# Editing a nanobody against a leucine rich repeat variant from Demequina

We start with a nanobody lying across a mostly helical surface of its target, a leucine rich repeat variant from Demequina. Every structure and binding outcome here comes from computation, and none has been measured.

Here is the target: MLNESRPGAPGPLDPSLSDNDLAQLARSDEAKVRAGAAAHPNTPLTLILKLARDEANSVRAGVARNPRRDIPEEVFRELASDKAPDVVFALIANDAVPDSVIARVMRGKHKDAIGPAKARLAKKGGGMTGLLGALRS

And here is the starting nanobody: QVQLQESGGGLVQPGGSLRLSCAASGSVGGIGIMGWYRQPPGKQREWVATIISPTRIIYADSVKGRFAISRDNAKNTVYLQMNDLKPEDTAVYYCNAYAEYELSWGQGTQVTVSS

Modelled complex:
């Protein structure tokens, strides 16, 4: 489902943007603009991989929330250890991110993310039972 | 950018109830994860409850069965209904929200449970 956004706000960009448009946004001096490209479902994968290592937390969080199913899991695993809590929360919010990555968040250094990660994993009966199932899968 | 404001704290006797609210404002599109945390006197902040959707809610063991988190998406507000309050529930309660590529925290509201 496409998220509705207002002009100038960080969020999903126009879905009709071309690859060339997205590449220009990915090179912007403004982190908010690069974050939009990082989160865009049509941004070429090569640009997504570059943006995953961007200096700005918001851009890496954009990659972490990207809905594409073909982003290599190792990209998300690296982001699960990100120093920024924004990036880790973005992973938890993204249904495209595998449960194994969310389980890494639960074992990570961001104490505030453990509860939200549990909530994400709880669909299999809640609490510890859901957690154990996710870890064994 | 999202701004969060908690309200509803106060002084109650053991066994009482309070309802906390956390209103989100600013660039509120796409709020996905909201939660409540608390910081008891002299202790580190601890997680209380998280809501991702009406069917993805989880509580800390210490509050399960007594607290209920809910969200009104039209108002971009999360609530924490706190029942059967105990002295150990005394803390500053904080909400947070993940939205717009950012995690935001409120300033907190004091809950004191004392006879």
């Amino acid at each position: 489902m496409l998220n509705e956004s207002r002009p100038g706000a960080p969020g999903p960009l126009d879905p009709s943007l071309s690859d060339n448009d997205l590449a220009q946004l990915a090179r912007s001096d403004e982190a908010k603009v690069r974050a939009g490209a990082a989160a865009h479902p049509n941004t070429p994968l090569t640009l997504i991989l570059k943006l995953a290592r961007d200096e700005a937390n918001s851009v890496r969080a954009g990659v972490a929330r990207n809905p594409r199913r073909d982003i290599p899991e190792e990209v998300f695993r690296e982001l699960a250890s990100d120093k920024a809590p924004d990036v880790v929360f973005a992973l938890i919010a993204n249904d495209a991110v595998p449960d194994s990555v969310i389980a890494r968040v639960m074992r990570g250094k961001h104490k505030d993310a453990i509860g939200p990660a549990k909530a994400r994993l709880a669909k299999k009966g809640g609490g510890m039972t859901g957690l154990l199932g996710a870890l064994r899968s | 950018q999202v701004q969060l404001q908690e309200s509803g704290g106060g002084l109650v006797q053991p066994g009482g109830s309070l309802r906390l609210s956390c209103a989100a404002s600013g660039s509120v599109g796409g709020i996905g994860i909201m939660g409540w945390y608390r910081q008891p006197p002299g202790k580190q902040r601890e997680w209380v409850a998280t809501i991702i959707s009406p069917t993805r809610i989880i509580y800390a063991d210490s509050v399960k069965g007594r607290f209920a988190i809910s969200r009104d998406n039209a108002k971009n507000t999360v609530y924490l209904q706190m029942n059967d309050l105990k002295p150990e529930d005394t803390a500053v309660y904080y909400c947070n929200a993940y939205a717009e590529y950012e995690l935001s925290w409120g300033q907190g509201t004091q809950v004191t449970v004392s006879s």

We number each chain sequentially, without an antibody numbering scheme. At the centre of the site, the binder's Ile33 in CDR1 and Tyr98 and Leu103 in CDR3 gather around the target's Phe89. To one side, the binder's Tyr101 reaches the target's Ala39, Gly62 and Arg65. To the other, CDR2 covers the target's Ala119, and its Arg56 forms a salt bridge with the target's Asp95. The framework joins in too, with Tyr37, Arg45 and Trp105 all meeting the target's Asp112.

Each round edits the best design so far, which we call the parent.

## Tyr101Phe and Glu102Lys

We begin in CDR3 with Tyr101Phe and Glu102Lys, and computed binding goes up. Without its hydroxyl, the ring keeps the target's Ala39, Gly62 and Arg65 and adds Ala35 and Ala61. Next door, glutamate only grazed the target's Asp86, while lysine rests against it with the opposite charge. Either change could explain the gain, and both carry forward.

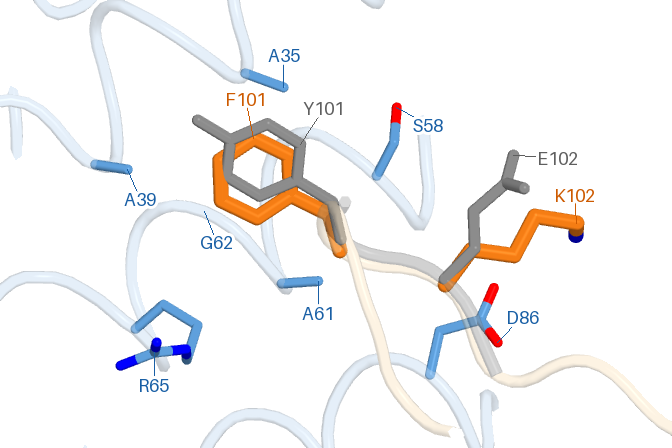
Tyr101Phe and Glu102Lys near the target's Ala35, Ala61, Arg65 and Asp86, with old side chains gray, new ones orange and target residues blue. Dashes in these pictures mark polar contacts in a single prediction; a bond that most other predictions lack is treated as absent in the text.

## Thr50Phe and Ile58Phe

With Thr50Phe and Ile58Phe in CDR2, the design comes out far behind in the prediction. In the parent, the threonine touches the target's Pro116 and Ala119, and the isoleucine touches Lys118 and Ala119. The variant cannot be placed reliably, so we can only infer that there is too little room for the rings against this helix.

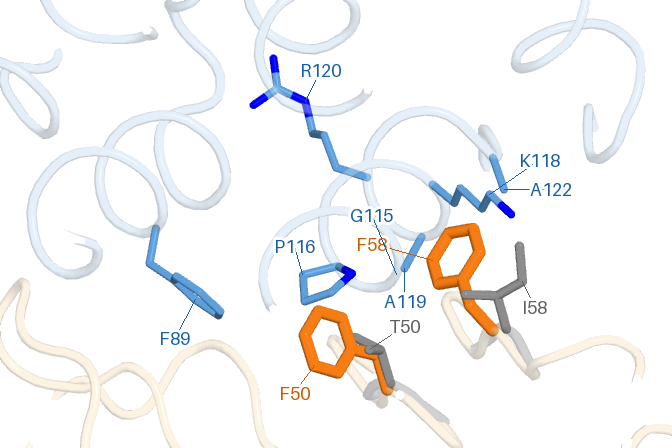
Thr50Phe and Ile58Phe overlaid on the parent's pose, beside the target's Pro116, Lys118 and Ala119.

## Ile58Arg and Phe101Val

Ile58Arg and Phe101Val make the nanobody much less likely to bind, by the model. No trustworthy arrangement emerges. Arginine would bring positive charge near the target's Lys118, and valine may be too short to cover the patch around the target's Ala61 and Arg65. We cannot separate the two effects.

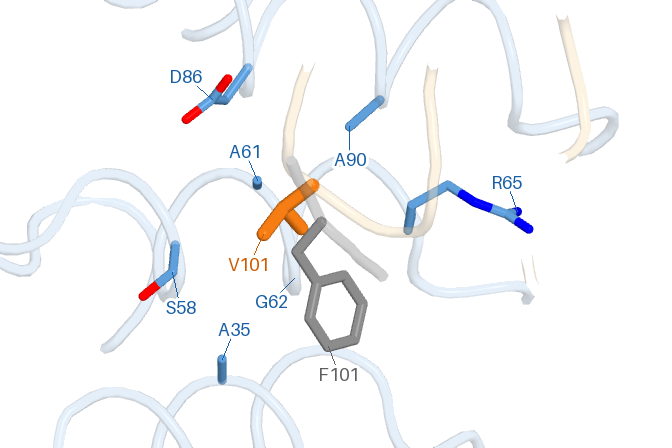
Phe101Val superimposed on the parent's pose, with the target's Ala35, Ala61, Gly62 and Arg65.

## Arg56Ile and Leu103Gly

Next come Arg56Ile and Leu103Gly, a pair predicted to be very harmful. Isoleucine cannot form the salt bridge to the target's Asp95, and glycine has no side chain to lay against the target's Phe89. Those losses follow from chemistry alone, since the variant's position is uncertain.

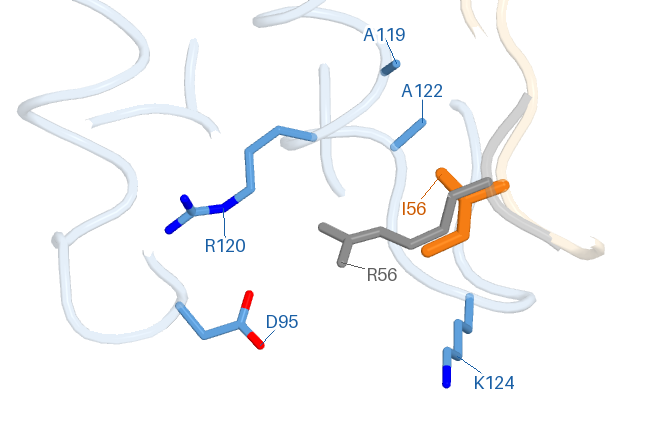
Arg56Ile placed on the parent's pose, near the target's Asp95 and Arg120.

## Arg56Asn and Phe101Tyr

Arg56Asn and Phe101Tyr leave computed binding about level. Asparagine gives up the salt bridge to the target's Asp95 and leans on Lys123, while the restored tyrosine holds only the target's Arg65. Apparently neither that bridge nor phenylalanine's wider footprint is indispensable. With no gain, we keep the parent.

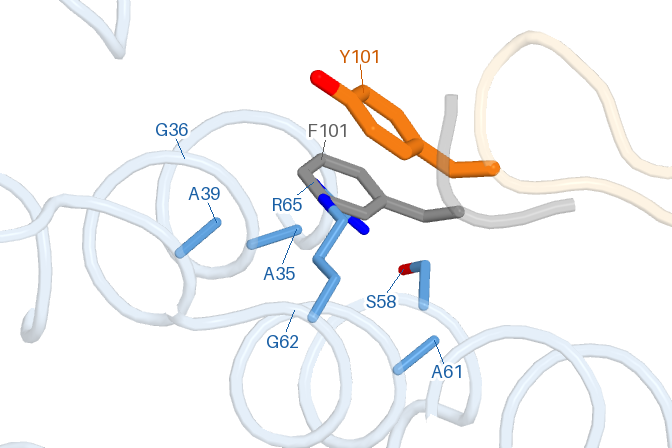
Phe101Tyr beside the target's Ala35, Ala39, Ala61 and Arg65.

## Ile33Trp and Leu103Ile

After Ile33Trp and Leu103Ile, computed binding drops sharply. Tryptophan keeps the target's Ile92 and Ala93 and adds Phe89 and Pro116, while isoleucine preserves leucine's contacts. Elsewhere, though, the binder's Tyr98 loses the target's Arg65 and Asp86, and the binder's Phe101 loses Ala35. The new shapes may be nudging CDR3 out of place.

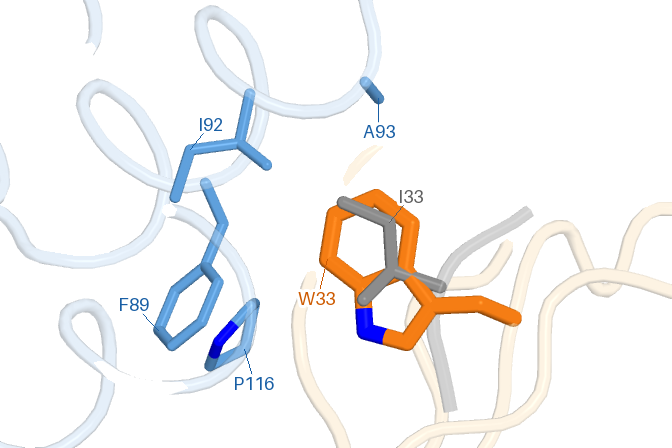
Ile33Trp among the target's Phe89, Ile92, Ala93 and Pro116.

## Ile33Tyr and Tyr98Phe

Ile33Tyr with Tyr98Phe falls far behind the parent in the prediction. The new tyrosine touches the target's Phe89 and hydrogen bonds to its backbone, but lets go of Ile92. The new phenylalanine loses the target's Ala93. Notice that gaining a hydrogen bond does not guarantee a better design.

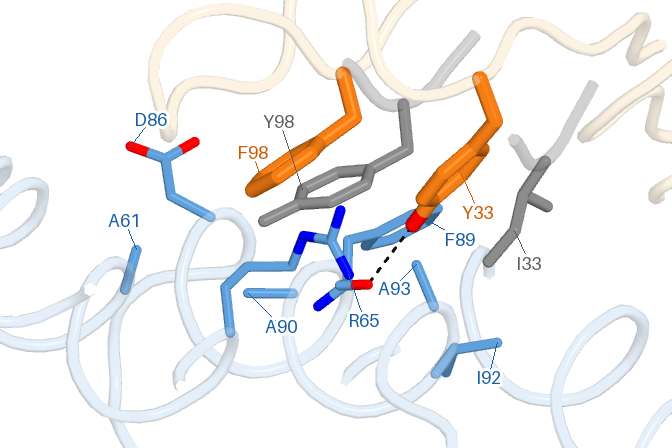
Ile33Tyr and Tyr98Phe with the target's Asp86, Phe89, Ile92 and Ala93.

## Ile33Val and Leu103Phe

This round pairs Ile33Val with Leu103Phe, and the model finds binding much less likely. Valine shortens a side chain that reached the target's Ile92 and Ala93, and phenylalanine adds bulk beside the target's Phe89. Either could spoil the fit, but we have no dependable structure to check.

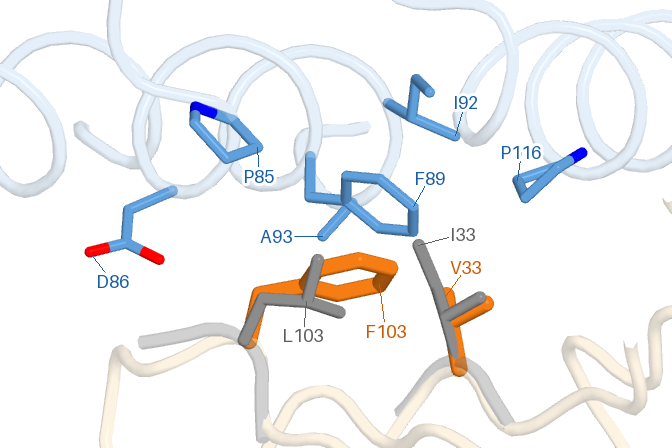
Ile33Val and Leu103Phe overlaid on the parent's pose, near the target's Asp86, Phe89 and Ile92.

## Thr50Leu and Arg56Tyr

Back in CDR2, Thr50Leu and Arg56Tyr are predicted to be severely harmful. The model settles on no clear placement. Tyrosine forfeits the salt bridge to the target's Asp95, but we have seen that loss tolerated. Crowding is another possibility, from the tyrosine ring or from leucine against the target's Pro116 and Ala119.

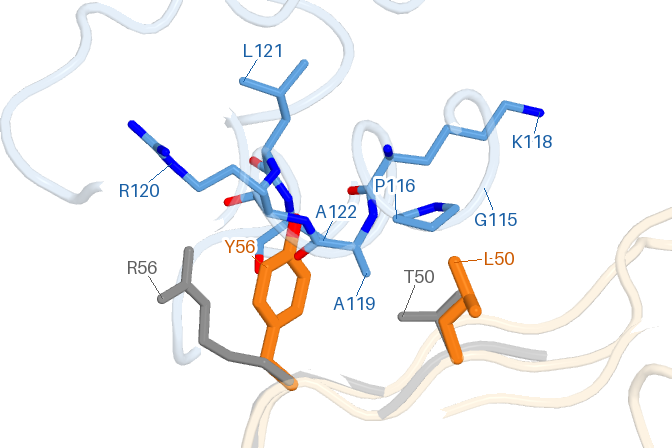
Thr50Leu and Arg56Tyr set onto the parent's pose, alongside the target's Pro116, Ala119 and Arg120.

## Leu103Tyr

Leu103Tyr, on its own, sends computed binding steeply down. Tyrosine keeps leucine's backbone hydrogen bond to the target's Asp86 and its contact with Phe89, and even adds Pro85. The contacts do not explain the drop.

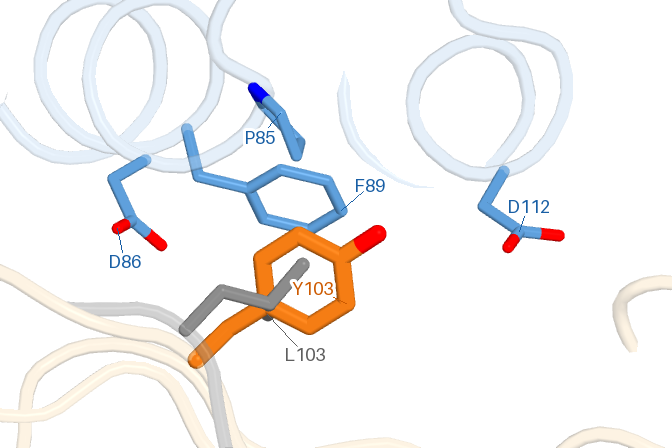
Leu103Tyr next to the target's Pro85, Asp86 and Phe89.

## Phe101Met

Phe101Met is predicted to be harmless, with no real gain, so the parent stays. Methionine holds the target's Ala61 and Arg65 but gives up Ala35, Ala39 and Gly62. A flexible, nonpolar chain seems to serve about as well as a ring here.

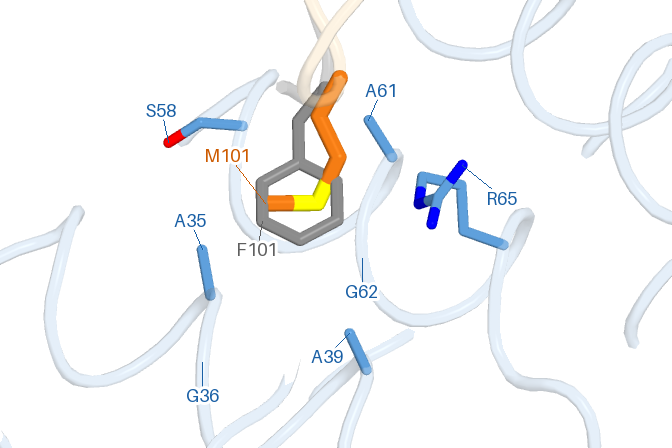
Phe101Met with the target's Ala35, Ala39, Ala61, Gly62 and Arg65.

## Leu103Asn

With Leu103Asn, the design lands far behind in the prediction. The backbone still bonds to the target's Asp86, and the side chain still meets Phe89, but a polar amide is probably a poor partner for that ring. The binder's Tyr98 and Phe101 also lose the target's Arg65 and Ala61, respectively. Together with the tyrosine result, this suggests that both leucine's shape and its greasiness matter.

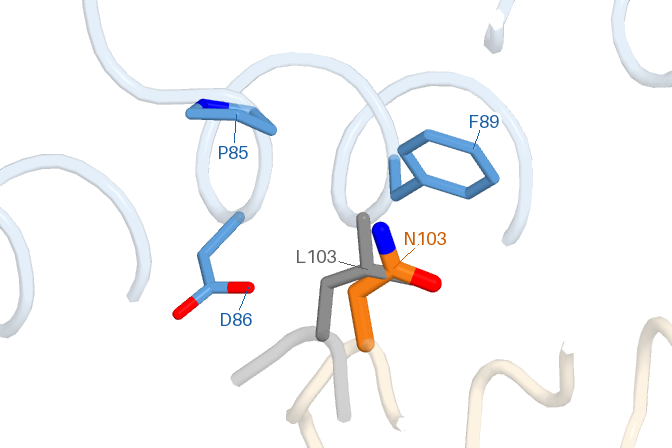
Leu103Asn beside the target's Pro85, Asp86 and Phe89.

## Tyr98Trp and Phe101Trp

Tyr98Trp and Phe101Trp enlarge two CDR3 rings, and computed binding goes down. The first tryptophan loses the target's Arg65 and Asp86, and the second retains only the target's Arg65. The bigger rings reach less of the target, perhaps because they cannot settle as closely against its helices.

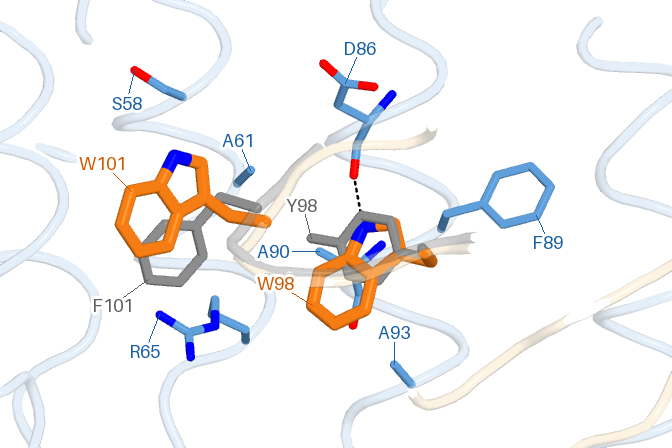
Tyr98Trp and Phe101Trp facing the target's Arg65, Asp86, Phe89 and Ala90.

## Gly32Ala

Gly32Ala, in CDR1, is predicted to be helpful. Glycine had no consistent contact, and alanine just brushes the target's Ala93, while the binder's Tyr98 slips off the target's Arg65. Those contacts explain little, though alanine may steady the loop by restricting its backbone. This edit joins the parent.

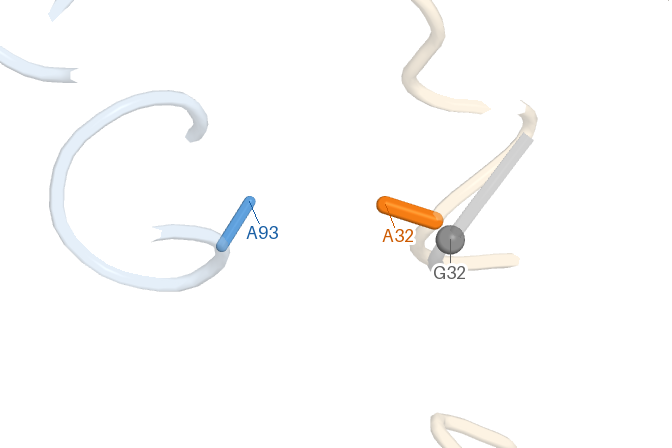
Gly32Ala near the target's Ala93.

## Ile33Phe and Ile58Phe

Ile33Phe and Ile58Phe leave the design less likely to bind, by the model. The first ring trades the target's Ile92 for Phe89, and the second trades the target's Lys118 for Arg120 and Lys123. The nanobody shifts as well: its Thr50 and Ile52 lose the target's Ala119, which its Trp47 picks up. The added bulk may be forcing CDR2 to sit differently.

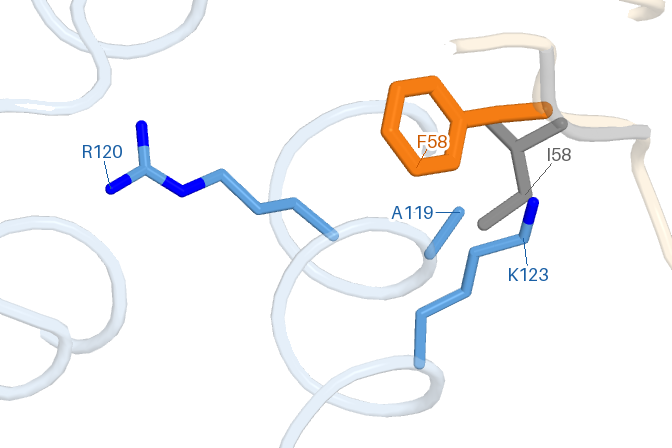
Ile58Phe with the parent overlaid on the new pose, near the target's Ala119, Arg120 and Lys123.

## Ile58Gly and Tyr98Leu

Ile58Gly together with Tyr98Leu comes out ahead in the prediction. Glycine leaves the target's Lys118 and only skims Ala119. Leucine keeps the target's Phe89 and Ala90 but gives up Ala93 and Asp86, including a hydrogen bond to the Asp86 backbone.

Meanwhile, the binder's Ile33 moves from the target's Ile92 to Phe89, the binder's Trp47 gains the target's Pro116, and the binder's Arg56 hydrogen bonds to the backbone of the target's Arg120. Smaller side chains may let their neighbours settle in, though we cannot credit either edit alone. Both carry forward.

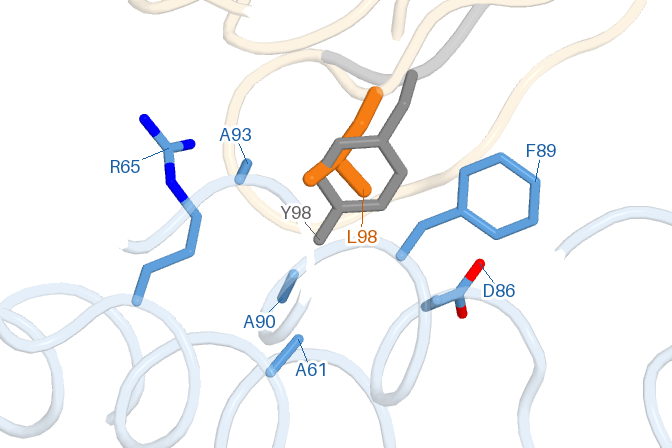
Tyr98Leu with the target's Asp86, Phe89, Ala90 and Ala93.

## Asn96Ile and Leu98Lys

With Asn96Ile and Leu98Lys in CDR3, computed binding falls. Isoleucine presses on the target's Phe89, which asparagine hardly reached. Lysine keeps the target's Phe89 and Ala90 and touches Asp86 without forming a salt bridge. The cost may come from a charge on a nonpolar patch, or from crowding, since the binder's Ile33 loses the target's Phe89.

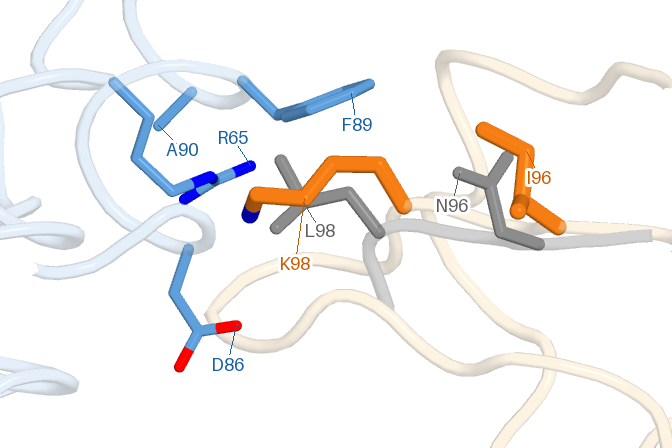
Asn96Ile and Leu98Lys near the target's Asp86, Phe89 and Ala90.

## Gly30Leu

Gly30Leu, in CDR1, is neutral in the prediction. Glycine made no lasting contact, and leucine only grazes the target's Arg65, so this position appears to lie at the fringe of the site. The edit is not kept.

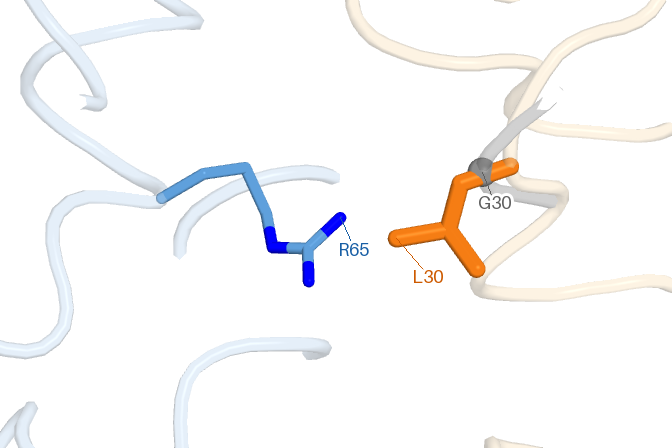
Gly30Leu beside the target's Arg65.

## The resulting design and what this target wants

The best design carries Gly32Ala, Ile58Gly, Tyr98Leu, Tyr101Phe and Glu102Lys. It comes out far ahead of the start in the prediction, and its interface is modelled with confidence.

Here is its sequence: QVQLQESGGGLVQPGGSLRLSCAASGSVGGIAIMGWYRQPPGKQREWVATIISPTRIGYADSVKGRFAISRDNAKNTVYLQMNDLKPEDTAVYYCNALAEFKLSWGQGTQVTVSS

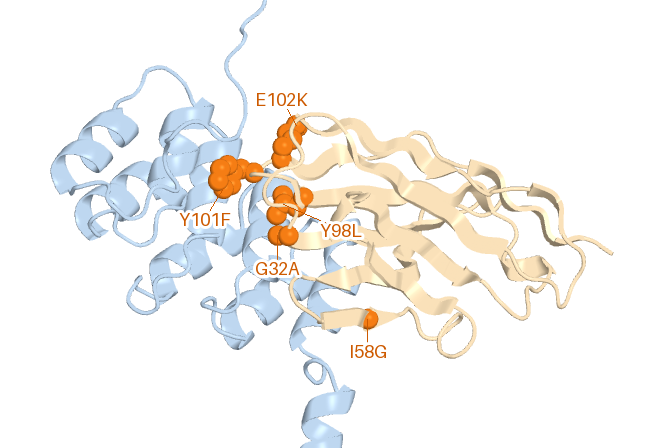
The whole final complex, with the target pale blue, the binder pale orange and side chains that differ from the start as orange spheres.

So what do the predictions favor? Around the target's Phe89, they favor medium-sized aliphatic side chains: the binder's Ile33, Leu98 and Leu103. The evidence is firmest for Leu103, where tyrosine and asparagine are each very harmful alone. The other two positions change only in paired edits.

On the patch around the target's Ala61 and Arg65, phenylalanine or methionine serves at binder position 101, with Lys102 alongside. In CDR1, alanine is preferred to glycine at 32. Along the target's helix from Pro116 to Arg120, the favored binder has compact residues, Thr50 and Gly58, beside Ile52. Its Arg56 pairs with the target's Asp95, though that bridge appears dispensable. The binder's Tyr37, Arg45 and Trp105 hold the target's Asp112, and its Trp47 covers the target's Gly115 and Pro116, but no round tests these framework residues.

The predictions argue against replacing the binder's Leu103. More tentatively, because the edits come in pairs, they discourage rings at 33, added bulk at 50 and 58, and tryptophan or lysine at 98. On this surface, they tend to favor a close fit from modest side chains over extra contacts from large ones.